# Reading a nanobody interface, one mutant at a time

The starting design is a nanobody that rests its CDR1 and CDR3 loops on a mostly helical surface of a bacterial plasmid stabilization system family protein.

Target: MDFVVAPEARQDLIEIHNYISNDNPDAGARIIDDIFVAFAKLARRPNMGHLRHDLTTRNVRFWPVHSYLIIYDPNVVPIGIARVLSAYRDITKLME

Starting binder: QVQLVESGGGLVQAGGSLRLSCAASGFNFRNRAMAWFRRAPGKEREFVAAIEGSGGSTFYTDSVKGRFTISRDHAKNTVSLQMNSLRPEDTAVYYCAAALFVSRDISEYYFWGQGTRVTVSA

The two are predicted to dock like this:
Amino acid sequence: MDFVVAPEARQDLIEIHNYISNDNPDAGARIIDDIFVAFAKLARRPNMGHLRHDLTTRNVRFWPVHSYLIIYDPNVVPIGIARVLSAYRDITKLME
Amino acid sequence: QVQLVESGGGLVQAGGSLRLSCAASGFNFRNRAMAWFRRAPGKEREFVAAIEGSGGSTFYTDSVKGRFTISRDHAKNTVSLQMNSLRPEDTAVYYCAAALFVSRDISEYYFWGQGTRVTVSA
């Protein structure tokens, strides 16, 4: 089972990597690696993440990794990684 | 500590072949796109070839298509560039680089090796 990273999620990952790696390149590499491990887990079990109707009406699921939320479409094969956002951001607004 | 170390450069006659290798450490190699760039004397670095982390899709600049082959070995954490039918215009320092995703845009690559020199004599 595999996954596809949407253009918006690609940009999200670049920004996360740059933000962390500016001070600690090894930490940046590790956080990115942990996020990709989670993508592979979600690809194997697409319904493992949680619906969050309080955050969005879109048909997507959420999975936390550190302080980030993976937002993905479980209903396509391969699964679609839509966004990777800081849990401290206004997710409702960013999902509009 | 992230490291990219190139090897395999040298002097070769036109029409000959070389195989470059880049050993990667300090990050999950499977989850990174790898690329080769080159810098000819007096020129800027230019894109040569890249390979995606998963799935292994490959991309080449037009001047090397059919002559160069990029490959990766996940067990050894290496990316290689097989260079056949070499021409004097292939003379350059060749650099290994890593990014999250394949791009021809040099600014997308954030890990770089020190380079290996390739000289193709007429």

Every structure and binding effect described here is computed, not measured. Numbering runs sequentially along each chain, without an antibody scheme.

In CDR1, binder N28 lies against target D33 and makes a backbone hydrogen bond to it, while binder N31 touches target F36. Binder R32 forms a salt bridge with target D33, hydrogen-bonds to the backbone of target A29 and leans on target I32. In CDR3, binder L100 covers target L13 and I14, binder F101 meets target R10 and L13, and binder Y110 rests on target H17.

## F27L, N31Q and Y110N

Problem: Would you expect these substitutions to loosen the binder's hold?

Solution: Yes, the predicted hold loosens. Binder N31 and Y110 ordinarily touch target F36 and H17, while binder F27 only grazes the target. The mutant cannot be placed reliably, so the cause is unresolved. The starting design stays.

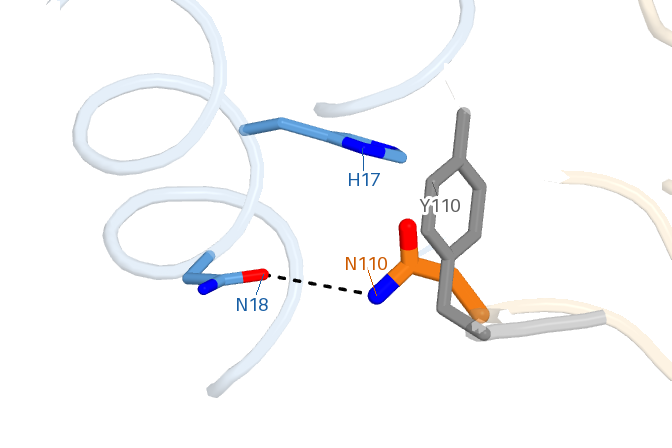
Binder Y110N near target H17 and N18, with the old side chain gray, the new one orange and target residues blue. In every panel, a dashed line is a polar contact in that particular model; the text follows the consensus of the predictions, so the two can differ.

## R32H

Problem: Is the R32H mutant worse at binding than the starting design?

Solution: Yes, it is predicted to be worse. Its pose is uncertain, but histidine, shorter and mostly neutral, probably cannot replace arginine's salt bridge to target D33.

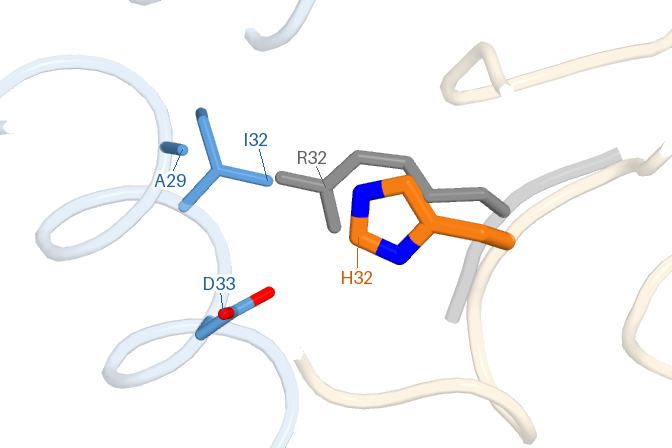
Binder R32H near target A29, I32 and D33.

## N28M

Problem: What would you expect N28M to do to binding strength, if anything?

Solution: Strengthen it greatly, by prediction. Methionine keeps both interactions with target D33 and also reaches target V37. A nonpolar side chain appears to suit this stretch of helix better than an amide. This becomes the best design so far.

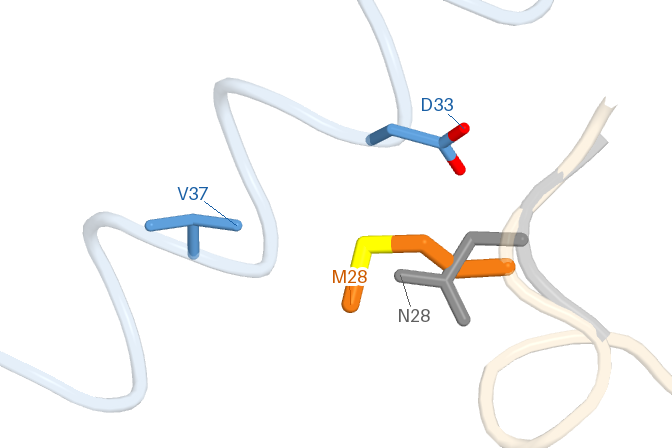
Binder N28M beside target D33 and V37.

## L100Y and Y110H

Problem: How is binding affected by this pair?

Solution: Very negatively, in the prediction, and no dependable pose emerges. Binder L100 sits among target L13, I14 and I32, a nonpolar patch that may not accommodate tyrosine. Changing the ring against target H17 could also contribute.

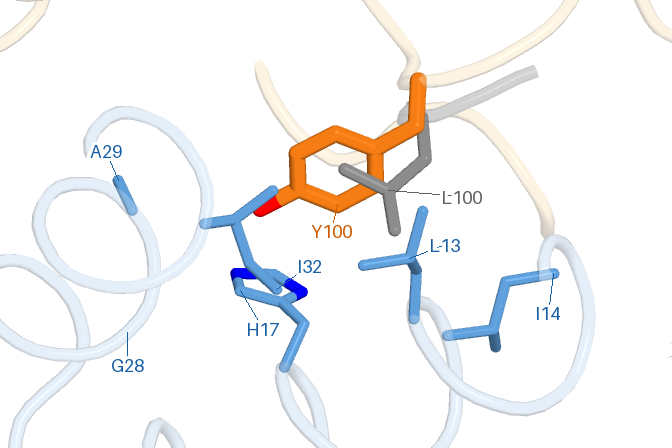
Binder L100Y among target L13, I14, H17 and I32.

## M28N, R32Y and E108Q

Problem: With these substitutions, would you call the binder stronger or weaker?

Solution: Weaker, as computed. Binder N28 hydrogen-bonds to target D33 but misses target V37. Binder Y32 trades the salt bridge for a hydrogen bond and packing with target H17, while binder Q108 remains peripheral. Binder L100 shifts from target I14 to H17, and binder Y110 and F111 pick up target N18 and P25, respectively. These gains apparently fail to cover the losses.

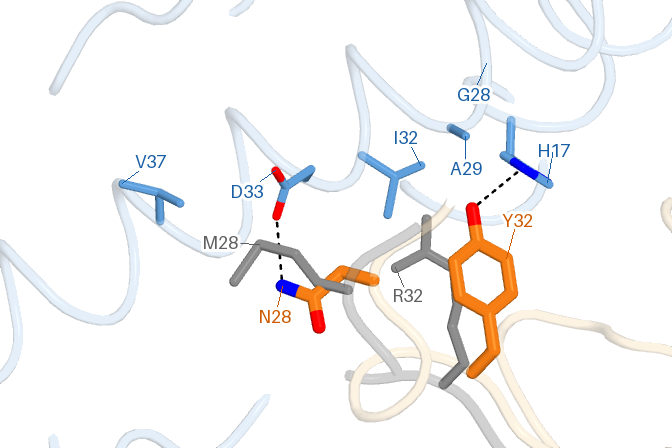
Binder R32Y and M28N near target H17, I32, D33 and V37.

## F27P and N31G

Problem: Would you expect F27P with N31G to loosen the hold?

Solution: Yes, the modelled hold loosens sharply, leaving the pose unclear. Binder F27 only brushes target A29 and D33, but proline restricts the backbone, and glycine removes the side chain touching target F36. Either might disturb CDR1.

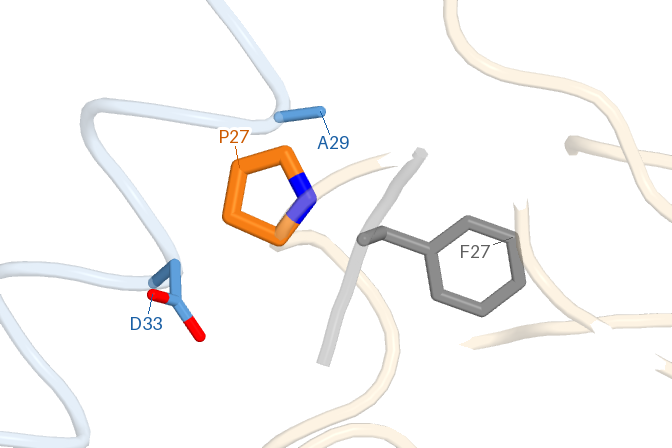
Binder F27P near target A29 and D33.

## R32Y

Problem: Is the R32Y mutant worse at binding than the best design so far?

Solution: Yes, it is predicted to be far worse. No reliable pose shows where tyrosine goes, but it lacks the charge that pairs with target D33, a likely cost.

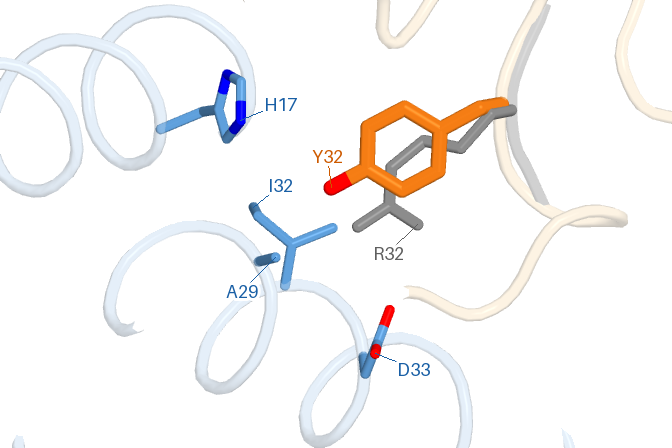
Binder R32Y with target H17, A29, I32 and D33.

## R32Q, L100F and Y110D

Problem: What, if anything, should these substitutions do to binding strength?

Solution: They are expected to weaken it greatly. They remove the charge facing target D33, add bulk at target L13, I14 and I32, and replace the ring on target H17 with an acid. The new contacts are uncertain, and the effects cannot be separated.

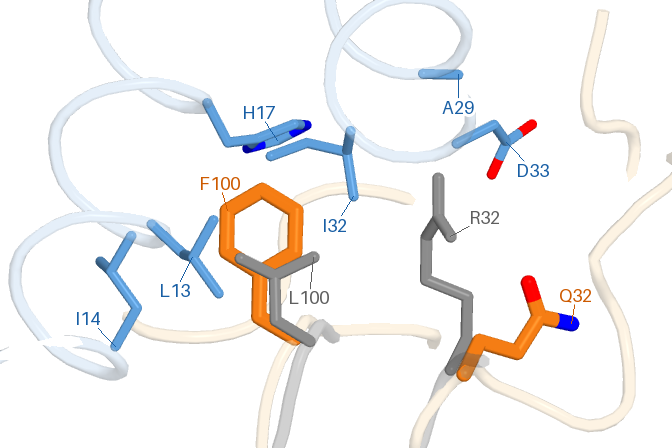
Binder L100F and R32Q, laid onto the earlier design's pose, near target L13, I14, I32 and D33.

## R32Y and Y110T

Problem: How is binding affected by R32Y with Y110T?

Solution: Predicted binding hardly changes. Binder Y32 and T110 both touch and hydrogen-bond to target H17, and Y32 still meets target I32. Binder L100 leaves target I14 and joins binder F111 on target H17, while binder V2 reaches target P25. Since R32Y alone fares far worse, Y110T compensates, perhaps by making room around the histidine. The N28M design keeps its place.

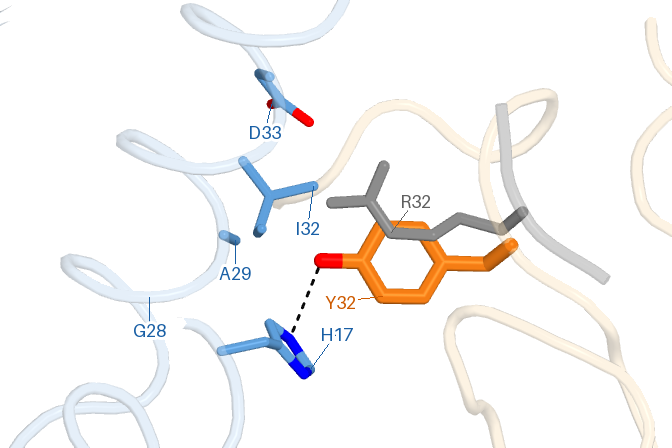
Binder R32Y near target H17, G28, A29, I32 and D33.

## M28I, R32Y and Y110L

Problem: Would these substitutions make a stronger or weaker binder?

Solution: Weaker, by prediction. Binder Y32 again hydrogen-bonds to target H17, which binder L100 and F111 also reach. Binder L110 touches target H17 and N18, and binder F111 gains target P25. The salt bridge goes, as do the contacts of binder positions 28 and 100 with target V37 and I14. Leucine cannot supply threonine's hydrogen bond, which may matter in this arrangement.

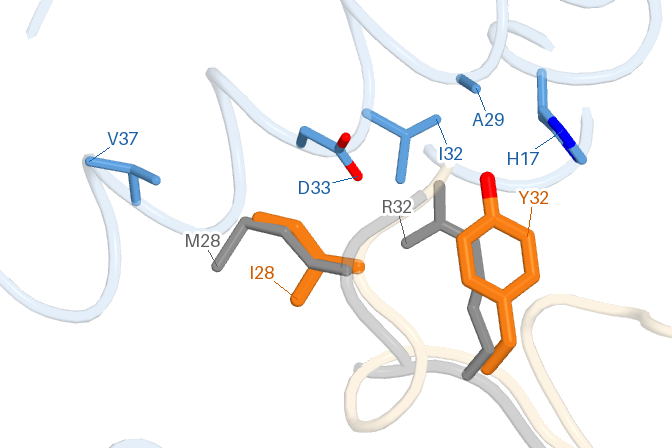
Binder R32Y and M28I near target H17, I32, D33 and V37.

## M28I, R32Y and V102P

Problem: Would you expect this combination to loosen the hold?

Solution: Yes, the computed hold is far looser, with no trustworthy pose. R32Y alone does similar damage. Binder V102 has no steady target contact, although proline there could reshape CDR3.

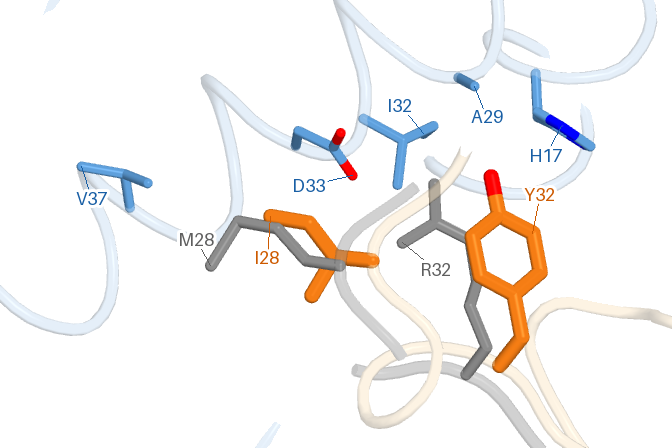
Binder R32Y and M28I with target H17, A29, I32, D33 and V37.

## R104S, Y110P and F111Y

Problem: Is this mutant worse at binding than the best design so far?

Solution: No, it is predicted to be better. Binder P110 stays against target H17. Binder position 111 moves from target A29 to H17, where tyrosine adds packing and a possibly helpful hydrogen bond. Binder position 104 has no steady contact before or after. All three substitutions are carried forward.

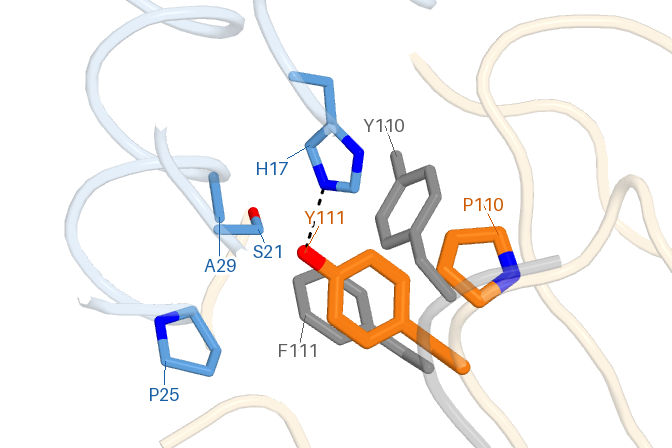
Binder F111Y and Y110P near target H17, S21, P25 and A29.

## G26L and L100P

Problem: What would you expect this pair to do to binding strength?

Solution: Weaken it greatly, according to the prediction, which settles on no clear pose. Proline probably sacrifices leucine's fit against target L13, I14 and I32. Binder G26 only skims target A29, but replacing glycine could strain the loop.

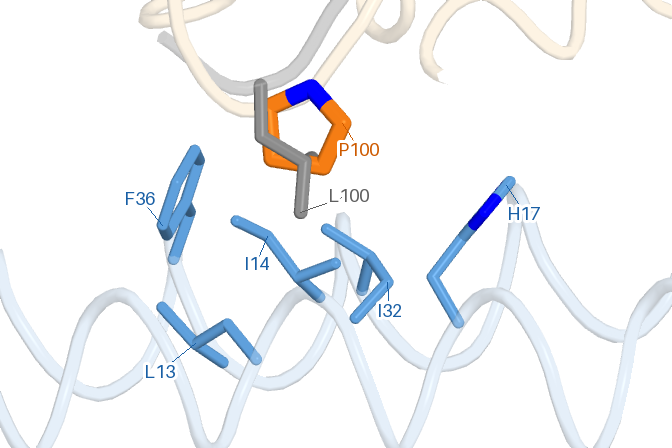
Binder L100P among target L13, I14, H17, I32 and F36.

## Y111F

Problem: How is binding affected by Y111F?

Solution: Negatively, as modelled. The ring still lies on target H17, but the hydrogen bond disappears with the hydroxyl. That bond therefore seems useful alongside binder P110, and the tyrosine stays.

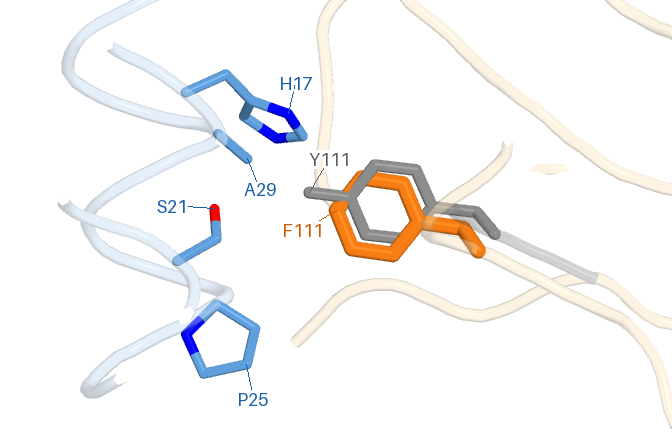
Binder Y111F near target H17, S21, P25 and A29.

## M28I

Problem: Would you call the M28I mutant a stronger or weaker binder?

Solution: Neither; predicted binding is comparable, and methionine stays. Isoleucine keeps the interactions with target D33 but loses target V37. Nonpolar character may thus explain methionine's advantage over asparagine better than that particular contact does.

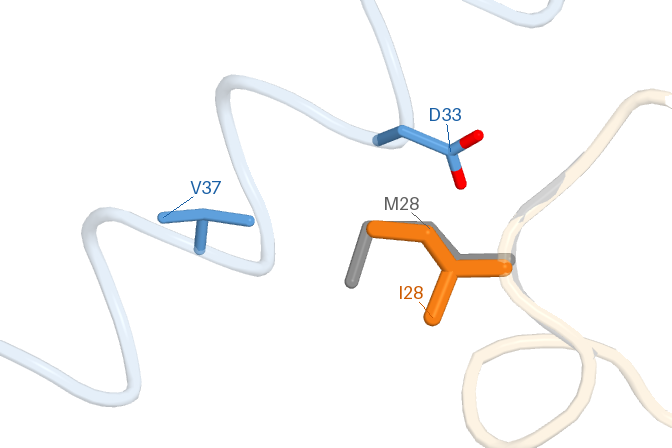
Binder M28I beside target D33 and V37.

## P110L and Y111F

Problem: Would you expect P110L with Y111F to loosen the hold?

Solution: No, the predicted hold tightens. Binder L110 spans target H17 and N18, while binder F111 gives up the hydrogen bond and touches target H17 and A29. Because Y111F alone is worse, the gain traces to P110L, plausibly through broader packing along the helix. Both substitutions are kept.

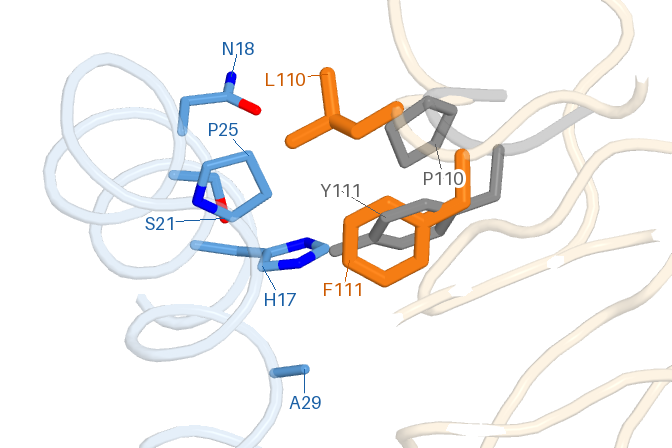
Binder Y111F and P110L near target H17, N18, S21, P25 and A29.

## N31I, L100R and F111N

Problem: Is this mutant worse at binding than the best design so far?

Solution: Yes, it is computed to be far worse, and its placement is uncertain. Arginine brings charge where leucine meets target L13, I14, H17 and I32, probably a poor match. Losing the ring on target H17 and A29, or altering the contact with target F36, may add to the cost.

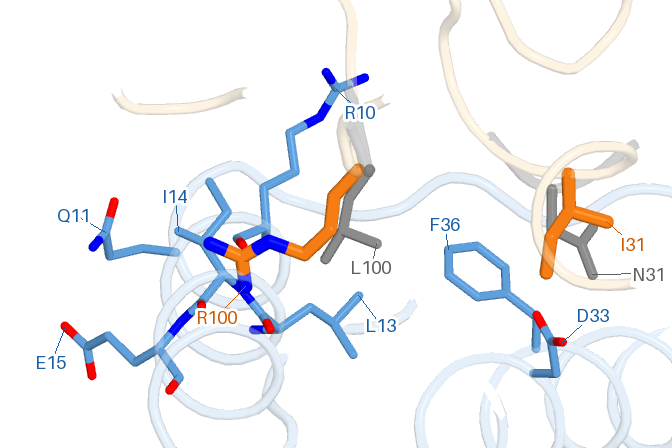
Binder L100R and N31I, laid onto the earlier design's pose, near target R10, L13, I14, D33 and F36.

## What this target wants from a binder

The best design overall carries N28M, R104S and Y110L. It is predicted to bind far better than the start, through a confidently modelled interface.

Final binder: QVQLVESGGGLVQAGGSLRLSCAASGFMFRNRAMAWFRRAPGKEREFVAAIEGSGGSTFYTDSVKGRFTISRDHAKNTVSLQMNSLRPEDTAVYYCAAALFVSSDISEYLFWGQGTRVTVSA

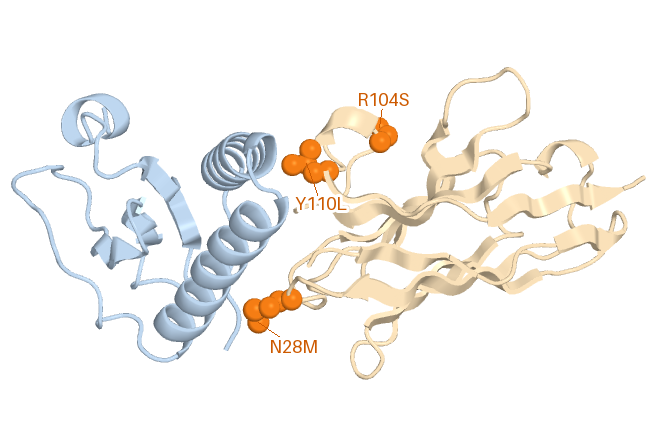
The final complex, with the target pale blue, the binder pale orange and side chains that differ from the start as orange spheres.

In the binder's CDR1, the predictions favor nonpolar methionine or isoleucine at 28 and arginine at 32 to pair with target D33. Tyrosine at 32 keeps pace only alongside T110.

In CDR3, they favor leucine at 100 on target L13, I14 and I32, leucine at 110 across target H17 and N18, and an aromatic ring at 111 against target H17. Binder F101 on target R10, L13 and I14, binder N31 on target F36, and a backbone hydrogen bond from framework V2 to target D26 complete the interface, though none is tested alone.

The predictions argue against removing binder R32 without compensation. Mutants with aromatic, charged or proline residues at binder position 100, or with proline at 27 or 102, also fare poorly, although each carries other substitutions that may share the blame.